# Fitting a helical minibinder to a methionine-rich surface

A surface rich in methionine poses an awkward chemical problem: its side chains are greasy and flexible, and offer few hydrogen bonds to fix a partner in place. Our site, on a bacterial SCP2 domain-containing protein, is such a surface, and the binder is a 77-residue protein with three helices.

Target sequence: MDTKGPSVPTFLSEDHFILAHEGLNSDPGFLSVISNVELSVQFDVSGANGGDVSYYLKVADGSAETQLGSLDGVDVTVSSDYETSQAISKGELNVQMAFMTGKIKVGGNMAKIMMHQGVLNEYARVLSGLDIEY

Starting binder: EPVKILSKEELQVQFRELMGVVEESRRKIKEDPEKLEEHMREFNRKMAKYQRILEPQKDTFMEAFEEEEAEEEEAEQ

The two are predicted to dock like this:
């Protein structure tokens, strides 16, 4: 079980989100920002290799769930193309910058977005630190 | 230093102004991408004011925003 080697998860694969789920729920910084948060975010990525990819982040009761798929009735939606999603995951593009320049589209409950920007920033930070293959 | 406590109505005003700053800054960046760094600096400077106001009152802010959303839905229906 090497942390580096040929078996690292591929970007946006099921194994990628298994790794992300473990990383989020073991990261003290992330856990600190979600302790009193209920938030659900749907992410939709267009133009990936196998077609469009959807995944979500659901935060409740001091923990998080992130995996491929879609949730009904989410608080927040985030849409981007594959190149933008990859750049954010690599830490090459800051999430705020992506939003301000129009590289991601954010919709839904704007008060929750503004109140919980720290959750989204920490989510992106943890994911950008994962050992995955692009 | 003391933090000014705002009423729910005052927080609603602050949120509307904050969203206006966000949208104007995004528009400036779209129309003038060569000055991206300048527009981001101006945006961040303006946002710092709202962060100082809203951060200490997160719970009251959420109540105020939810109250405003309910009123808008009633008026439009």
């Amino acid at each position: 079980m090497d942390t580096k080697g040929p078996s690292v998860p591929t970007f946006l694969s099921e194994d990628h989100f298994i790794l992300a789920h473990e990383g989020l729920n073991s990261d003290p910084g992330f856990l600190s920002v979600i302790s009193n948060v209920e938030l659900s975010v749907q992410f939709d990525v267009s133009g990936a290799n196998g077609g469009d990819v959807s995944y979500y982040l659901k935060v409740a009761d001091g923990s998080a769930e992130t995996q491929l798929g879609s949730l009904d009735g989410v608080d927040v939606t985030v849409s981007s193309d594959y190149e933008t999603s990859q750049a954010i995951s690599k830490g090459e593009l800051n999430v705020q910058m992506a939003f301000m320049t129009g590289k991601i589209k954010v919709g839904g409950n704007m008060a929750k977005i503004m109140m919980h920007q720290g959750v989204l920033n920490e989510y992106a930070r943890v994911l950008s630190g994962l050992d995955i293959e692009y | 230093e003391p933090v000014k406590i705002l009423s729910k109505e005052e927080l609603q005003v602050q949120f509307r102004e904050l969203m206006g700053v966000v949208e104007e800054s995004r528009r400036k960046i779209k129309e003038d991408p060569e000055k991206l760094e300048e527009h981001m600096r101006e945006f961040n400077r303006k946002m710092a004011k709202y962060q100082r106001i809203l951060e200490p009152q997160k719970d009251t802010f959420m109540e105020a925003f939810e109250e405003e959303e309910a009123e808008e839905e009633e008026a439009e229906q």

The site centers on target residues M97, F99, M100, M110, A111, M114 and M115, alongside the polar Q96 and Q117. Below, residues numbered 96 or higher are the target's, and lower numbers are the binder's. Every structure and outcome here is a computed prediction, not a measurement. Each mutant is made from, and compared with, the best design so far.

## 1. R26K and L36F

Problem: What happens with R26K in helix 1 and L36F in helix 2?

Solution: The pair is predicted to be very damaging. Originally, R26 hydrogen-bonds to the target's F99 backbone and lies against F99 and M100, while L36 meets M97 and T101. The mutant cannot be placed reliably, and neither change can be singled out.

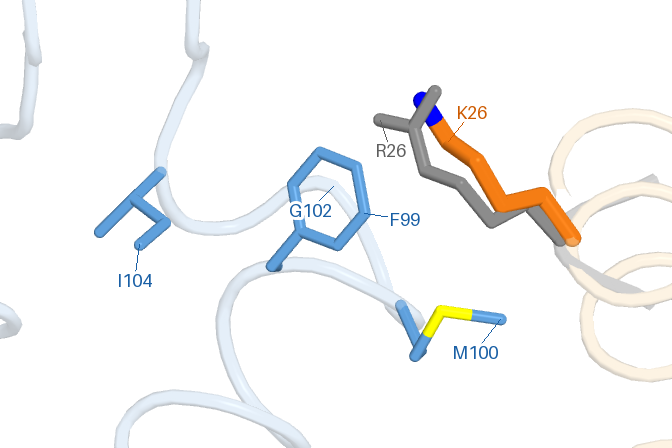
R26K near target F99 and M100, with the old side chain gray, the new one orange and target residues blue. These views use one predicted model apiece and draw its polar contacts as dashes; the discussion ignores those that don't recur across predictions.

## 2. F15M and I29W

Problem: How does helix 1 respond to F15M and I29W?

Solution: This mutant ranks far worse. It replaces the ring covering target M110, A111 and M114, and enlarges the side chain beside M100 and T101. Either could spoil the fit, but the modelled complex is too uncertain to say.

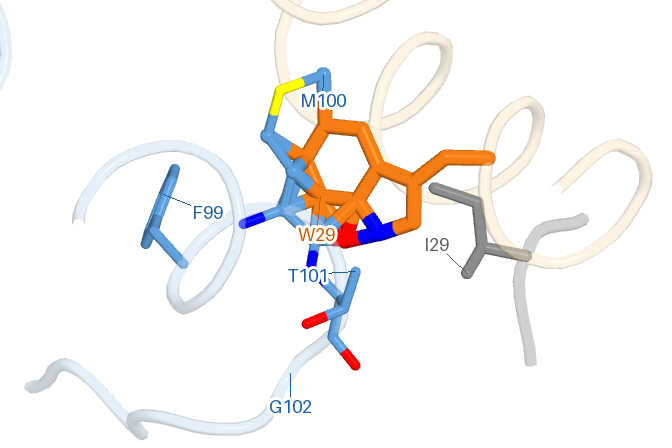
I29W beside target M100 and T101.

## 3. N44L and K58F

Problem: What comes of two hydrophobic replacements, N44L in helix 2 and K58F in helix 3?

Solution: They underperform in silico. F58 keeps lysine's contact with target M115 and adds H116, while L44 loses asparagine's faint contact with Q96. Extra greasy surface is no guarantee of improvement.

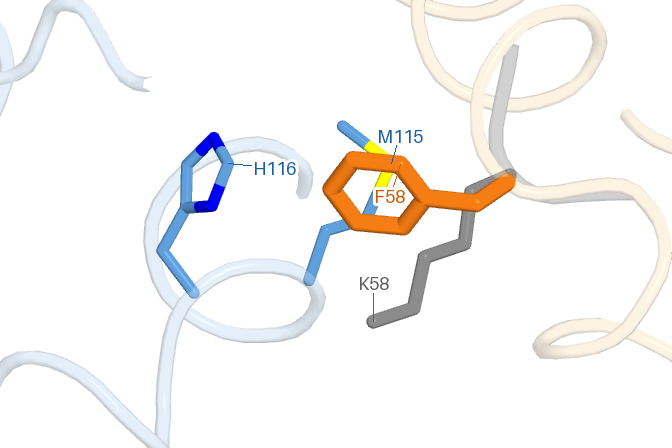
K58F with target M115 and H116.

## 4. M62L and F65M

Problem: How do M62L and F65M fare in helix 3?

Solution: They are predicted to be highly advantageous, and both are carried forward. L62 retains the contact with target M115 and adds A111. M65 stays against A111, which the binder's F61 now reaches too. The helix may settle more snugly around this small alanine, though the credit cannot be divided.

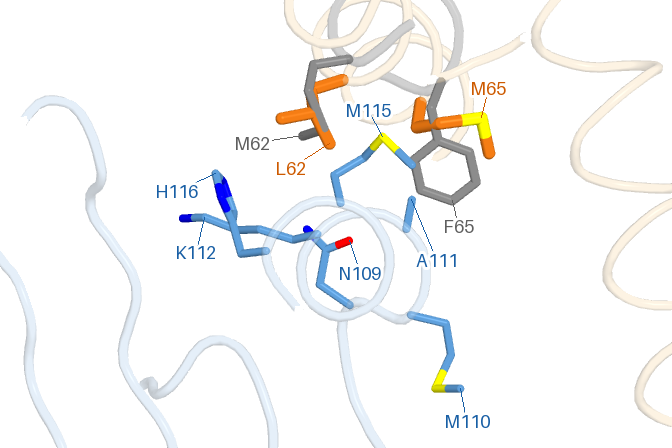
M62L and F65M around target A111 and M115.

## 5. R26P and K58Y

Problem: What do R26P and K58Y do to helices 1 and 3?

Solution: The mutant ranks far worse and has no dependable docked structure. Proline cannot supply arginine's hydrogen bond to target F99 and tends to disrupt helices. Tyrosine's effect beside M115 is unresolved.

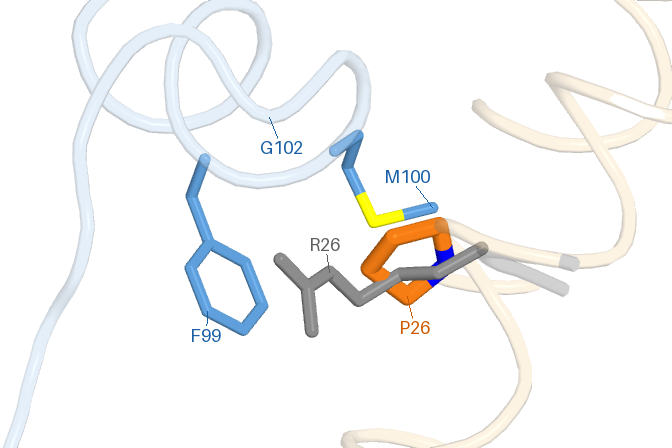
R26P near target F99 and M100.

## 6. M47K

Problem: How does a charge in helix 2, through M47K, affect the design?

Solution: The change is predicted to be helpful and is kept. Methionine only grazes target M114, whereas lysine hydrogen-bonds to Q96 and Q117. The binder's N44 also gains a hydrogen bond to Q96. A long side chain with a donor at its tip appears well suited to these glutamines.

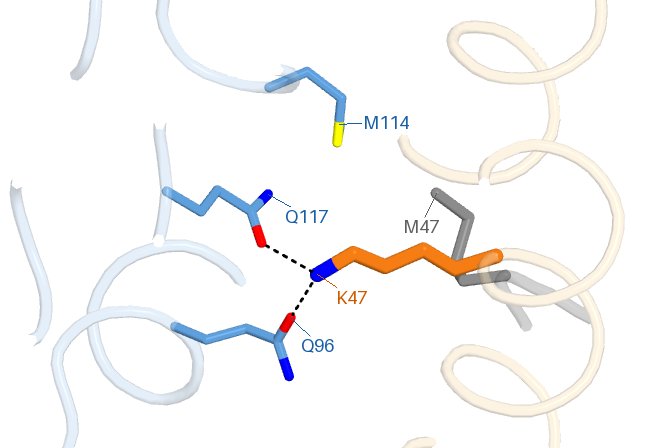
M47K among target Q96, M114 and Q117.

## 7. F15W and E55V

Problem: What follows from F15W in helix 1 and E55V in helix 2?

Solution: They are predicted to be tolerated, but bring no gain and are dropped. W15 covers target M110, A111 and M114 as phenylalanine does. V55 settles against M115 and F43 reaches Q96, but M19 leaves M110, so the shifts may cancel.

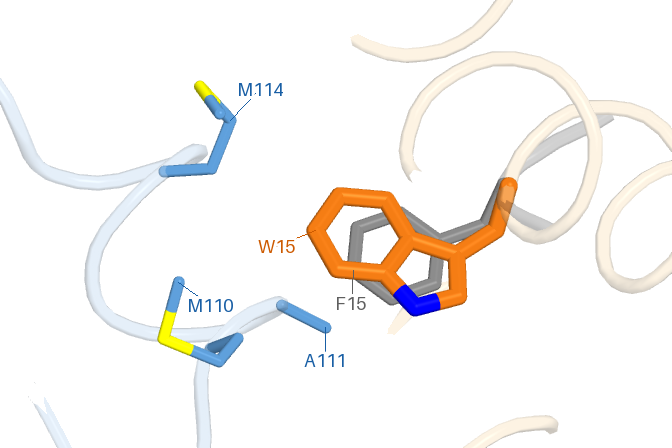
F15W against target M110, A111 and M114.

## 8. V22F and Q51M

Problem: Where does the design rank with V22F in helix 1 and Q51M in helix 2?

Solution: About the same, so the pair is set aside. F22 extends beyond target F99 to M100 and M114, and M51 rests on M114 and M115. However, the binder's L18, M19 and M40 lose contacts, suggesting that packing is merely redistributed.

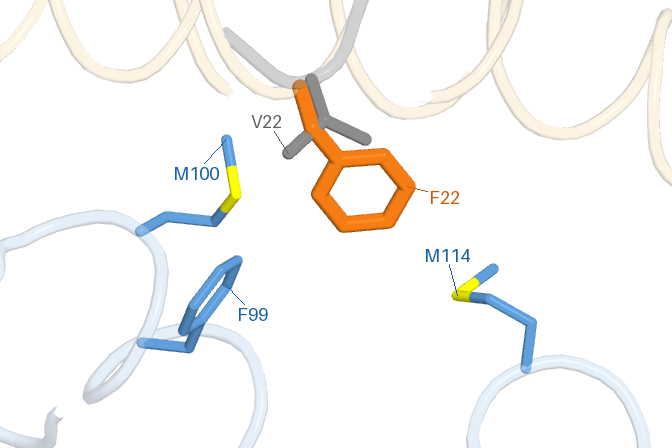
V22F with target F99, M100 and M114.

## 9. E76N

Problem: Does E76N, near the end of helix 3, matter?

Solution: It is predicted to be harmless but no help, and is not kept. Neither side chain makes lasting contact with the target.

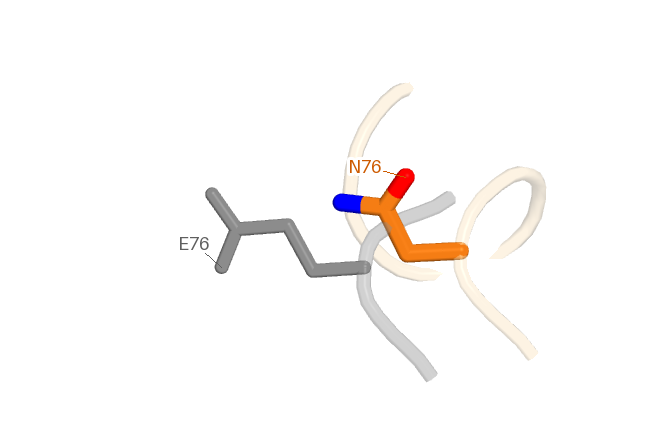
E76N, with no target residue near enough to draw.

## 10. F43G and L62F

Problem: What if F43G removes a ring from helix 2 while L62F adds one to helix 3?

Solution: The combination is predicted to be harmful. F62 adds target H116 to leucine's contacts, but G43 has no side chain to cover M100, and K47 loses its hydrogen bonds to Q96 and Q117. Those losses plausibly outweigh the new packing.

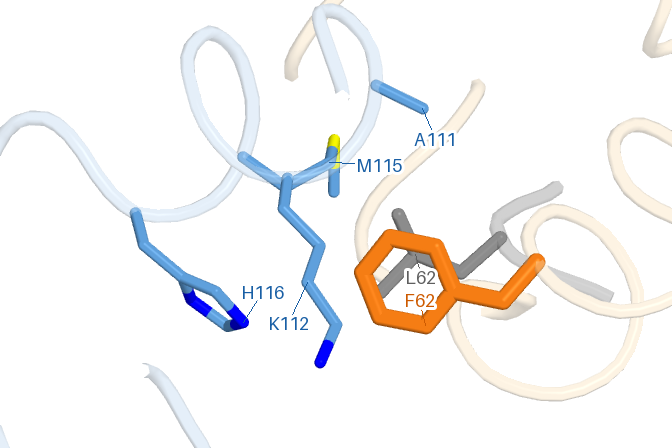
L62F beside target A111, K112, M115 and H116.

## 11. L36I

Problem: Does shifting a side-chain branch with L36I make a difference?

Solution: The mutant ranks about level, and leucine stays. Both isomers touch target M97 from helix 2, so either shape seems adequate.

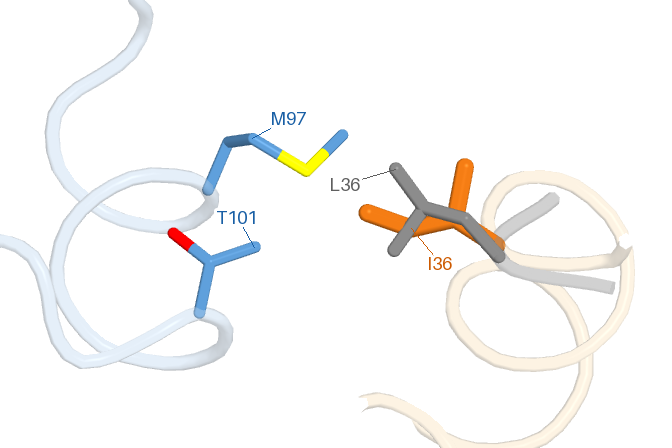
L36I near target M97 and T101.

## 12. M40L and L62V

Problem: How do the shorter side chains of M40L and L62V perform?

Solution: They underperform badly in silico. L40 keeps target M97 and M100 but loses Q96, V62 loses A111, and K47 no longer hydrogen-bonds to Q96. Reach may matter at either position, even though both remain hydrophobic.

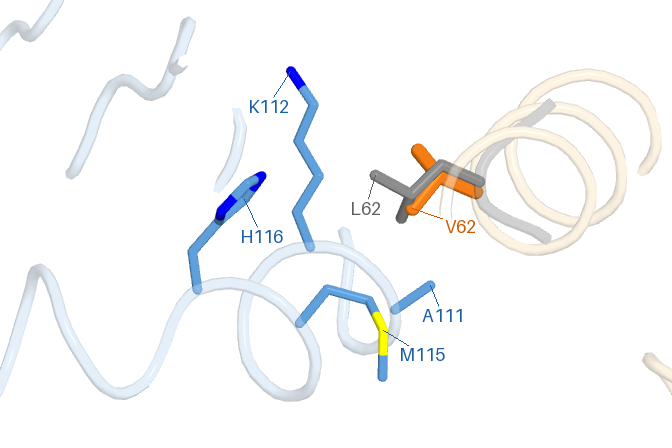
L62V with target A111, K112 and M115.

## 13. I29K and F43Y

Problem: What is the effect of adding polar groups through I29K and F43Y?

Solution: This mutant ranks far worse, and its placement is unreliable. Both original residues lie against target M100. Burying a charge or a hydroxyl there could be costly, but this pair cannot distinguish the two.

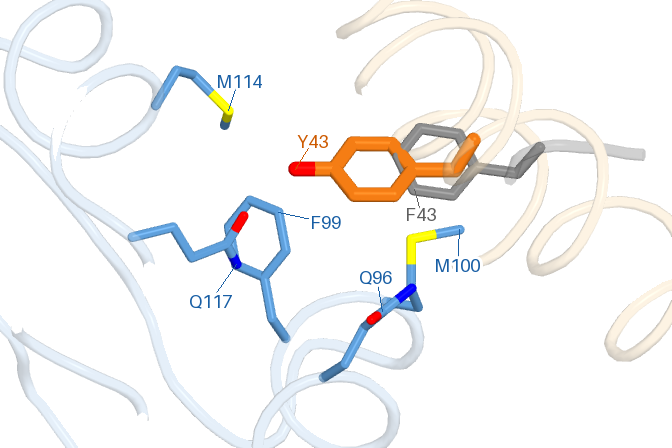
F43Y near target Q96 and M100.

## 14. R26F and M40N

Problem: How does R26F fare alongside M40N in helix 2?

Solution: Together they are predicted to be severely damaging. F26 still touches target F99 and M100 but cannot make the backbone hydrogen bond. N40 gains a hydrogen bond to Q96 while giving up M100. Either loss could contribute.

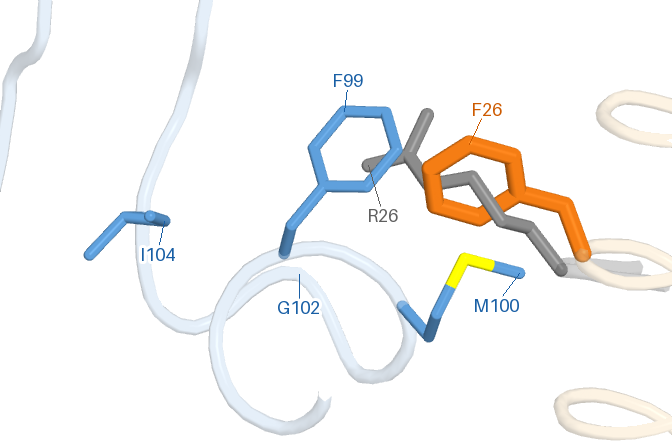
R26F against target F99 and M100.

## 15. F15L and E55N

Problem: What results from F15L with E55N?

Solution: The design ranks far worse. L15 holds target A111 and M114 but loses M110, while position 55 only brushes M115 before and after. The missing ring is the likelier cause, although the lost charge is not ruled out.

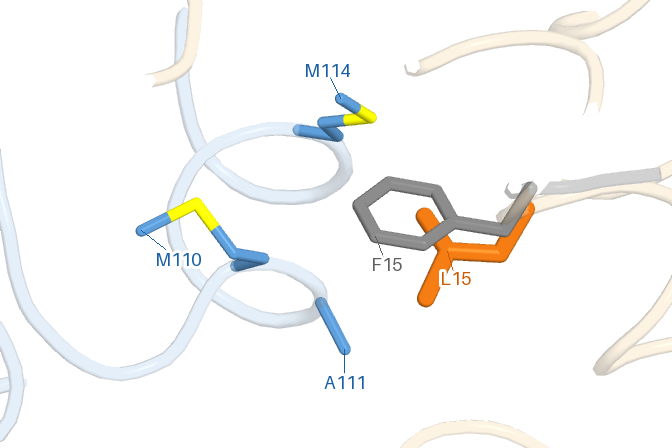
F15L beside target M110, A111 and M114.

## 16. I29Y

Problem: What does I29Y do on its own?

Solution: It is predicted to be very harmful. Isoleucine fits against target M100 and T101, whereas tyrosine yields no trustworthy arrangement. Together with the tryptophan and lysine mutants, this suggests a need for a compact hydrophobic residue.

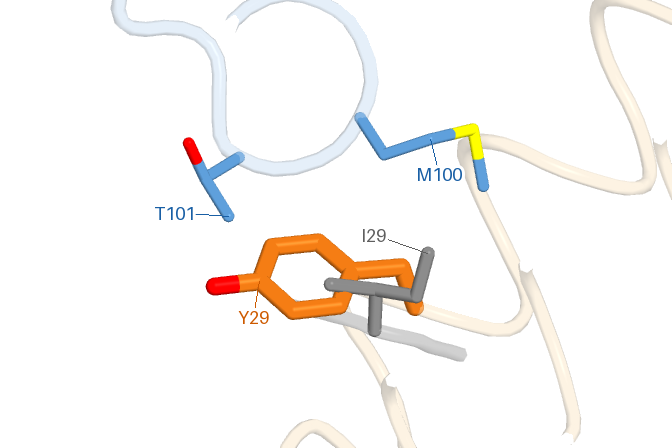
I29Y near target M100 and T101.

## 17. R26Y and K58M

Problem: What happens when R26Y and K58M remove two positive charges?

Solution: The mutant underperforms by a wide margin in silico. Y26 touches target M100 and G102 but loses F99, hydrogen bond included. M58 stays on M115, while L62 loses K112 and M115. Losing arginine again looks costly, though it is never changed alone.

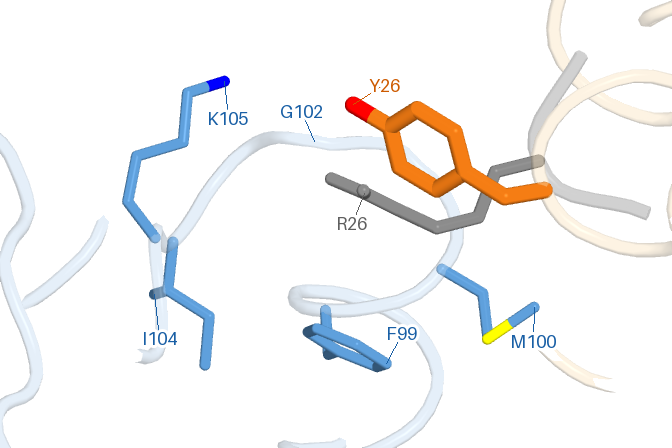
R26Y among target F99, M100 and G102.

## 18. E1S and Q51M

Problem: How does Q51M perform when paired with E1S at the binder's N-terminus?

Solution: This mutant outperforms the best design so far in silico, and both changes are kept. Glutamine only skims target M114 and Q117, whereas M51 nestles against M114 and M115. F43 also gains Q96. Position 1 has no persistent target contact, so methionine packing is the likelier explanation, though it is not isolated.

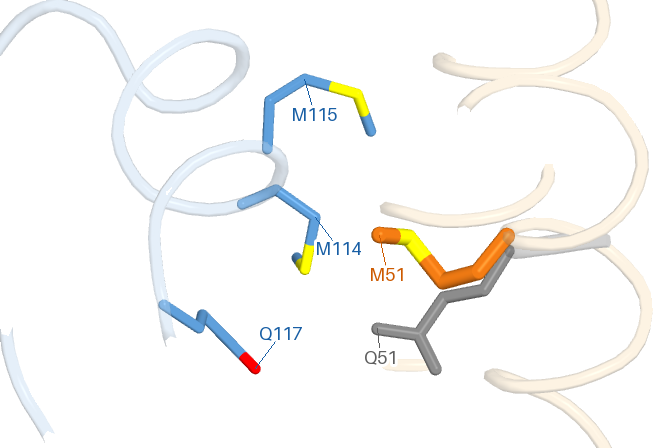
Q51M with target M114, M115 and Q117.

## 19. F43Y

Problem: What does F43Y do by itself?

Solution: It is predicted to be tolerated, without benefit, so phenylalanine stays. Y43 keeps target M100 and loses Q96. This points toward I29K as the trouble in mutant 13, although the backgrounds differ a little.

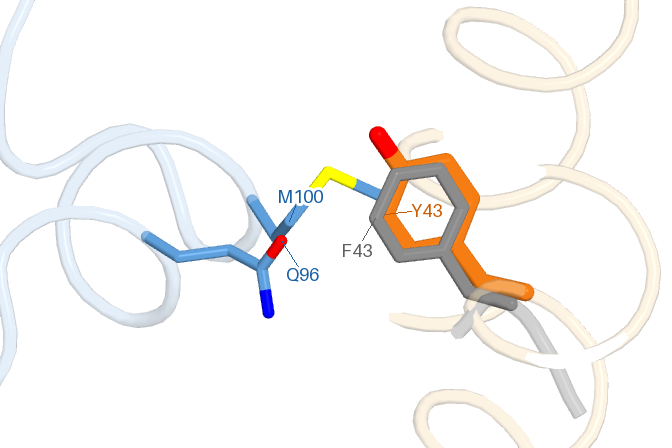
F43Y beside target Q96 and M100.

## What this target wants

The best design overall is mutant 18, which carries E1S, M47K, Q51M, M62L and F65M and ranks far better than the start.

Final sequence: SPVKILSKEELQVQFRELMGVVEESRRKIKEDPEKLEEHMREFNRKKAKYMRILEPQKDTFLEAMEEEEAEEEEAEQ

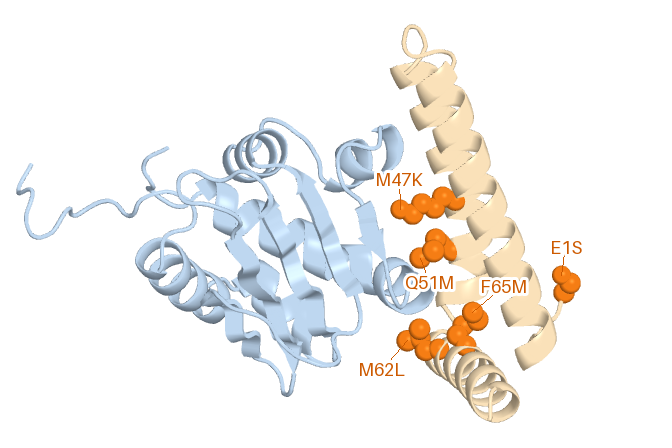
The final complex, with the target pale blue, the binder pale orange and side chains that differ from the start as orange spheres.

On binder helix 1, the predictions favor an aromatic ring at 15 over target M110 and A111, arginine at 26 for the F99 backbone, and compact isoleucine at 29 against M100 and T101.

On helix 2, they favor leucine or isoleucine at 36, methionine at 40 and a ring at 43 to cover target M97 and M100. Methionine at 51 meets M114 and M115. Polar residues belong here too: N44 hydrogen-bonds to target Q96, and K47 bridges Q96 and Q117.

On helix 3, the preferred combination is L62 with M65, joining K58 and F61 around target A111 and M115.

The predictions argue against bulk or charge at 29, replacing R26, and shortening the side chains at 15, 40, 43 or 62. Most of these cautions come from paired changes, so they are less certain for any single position.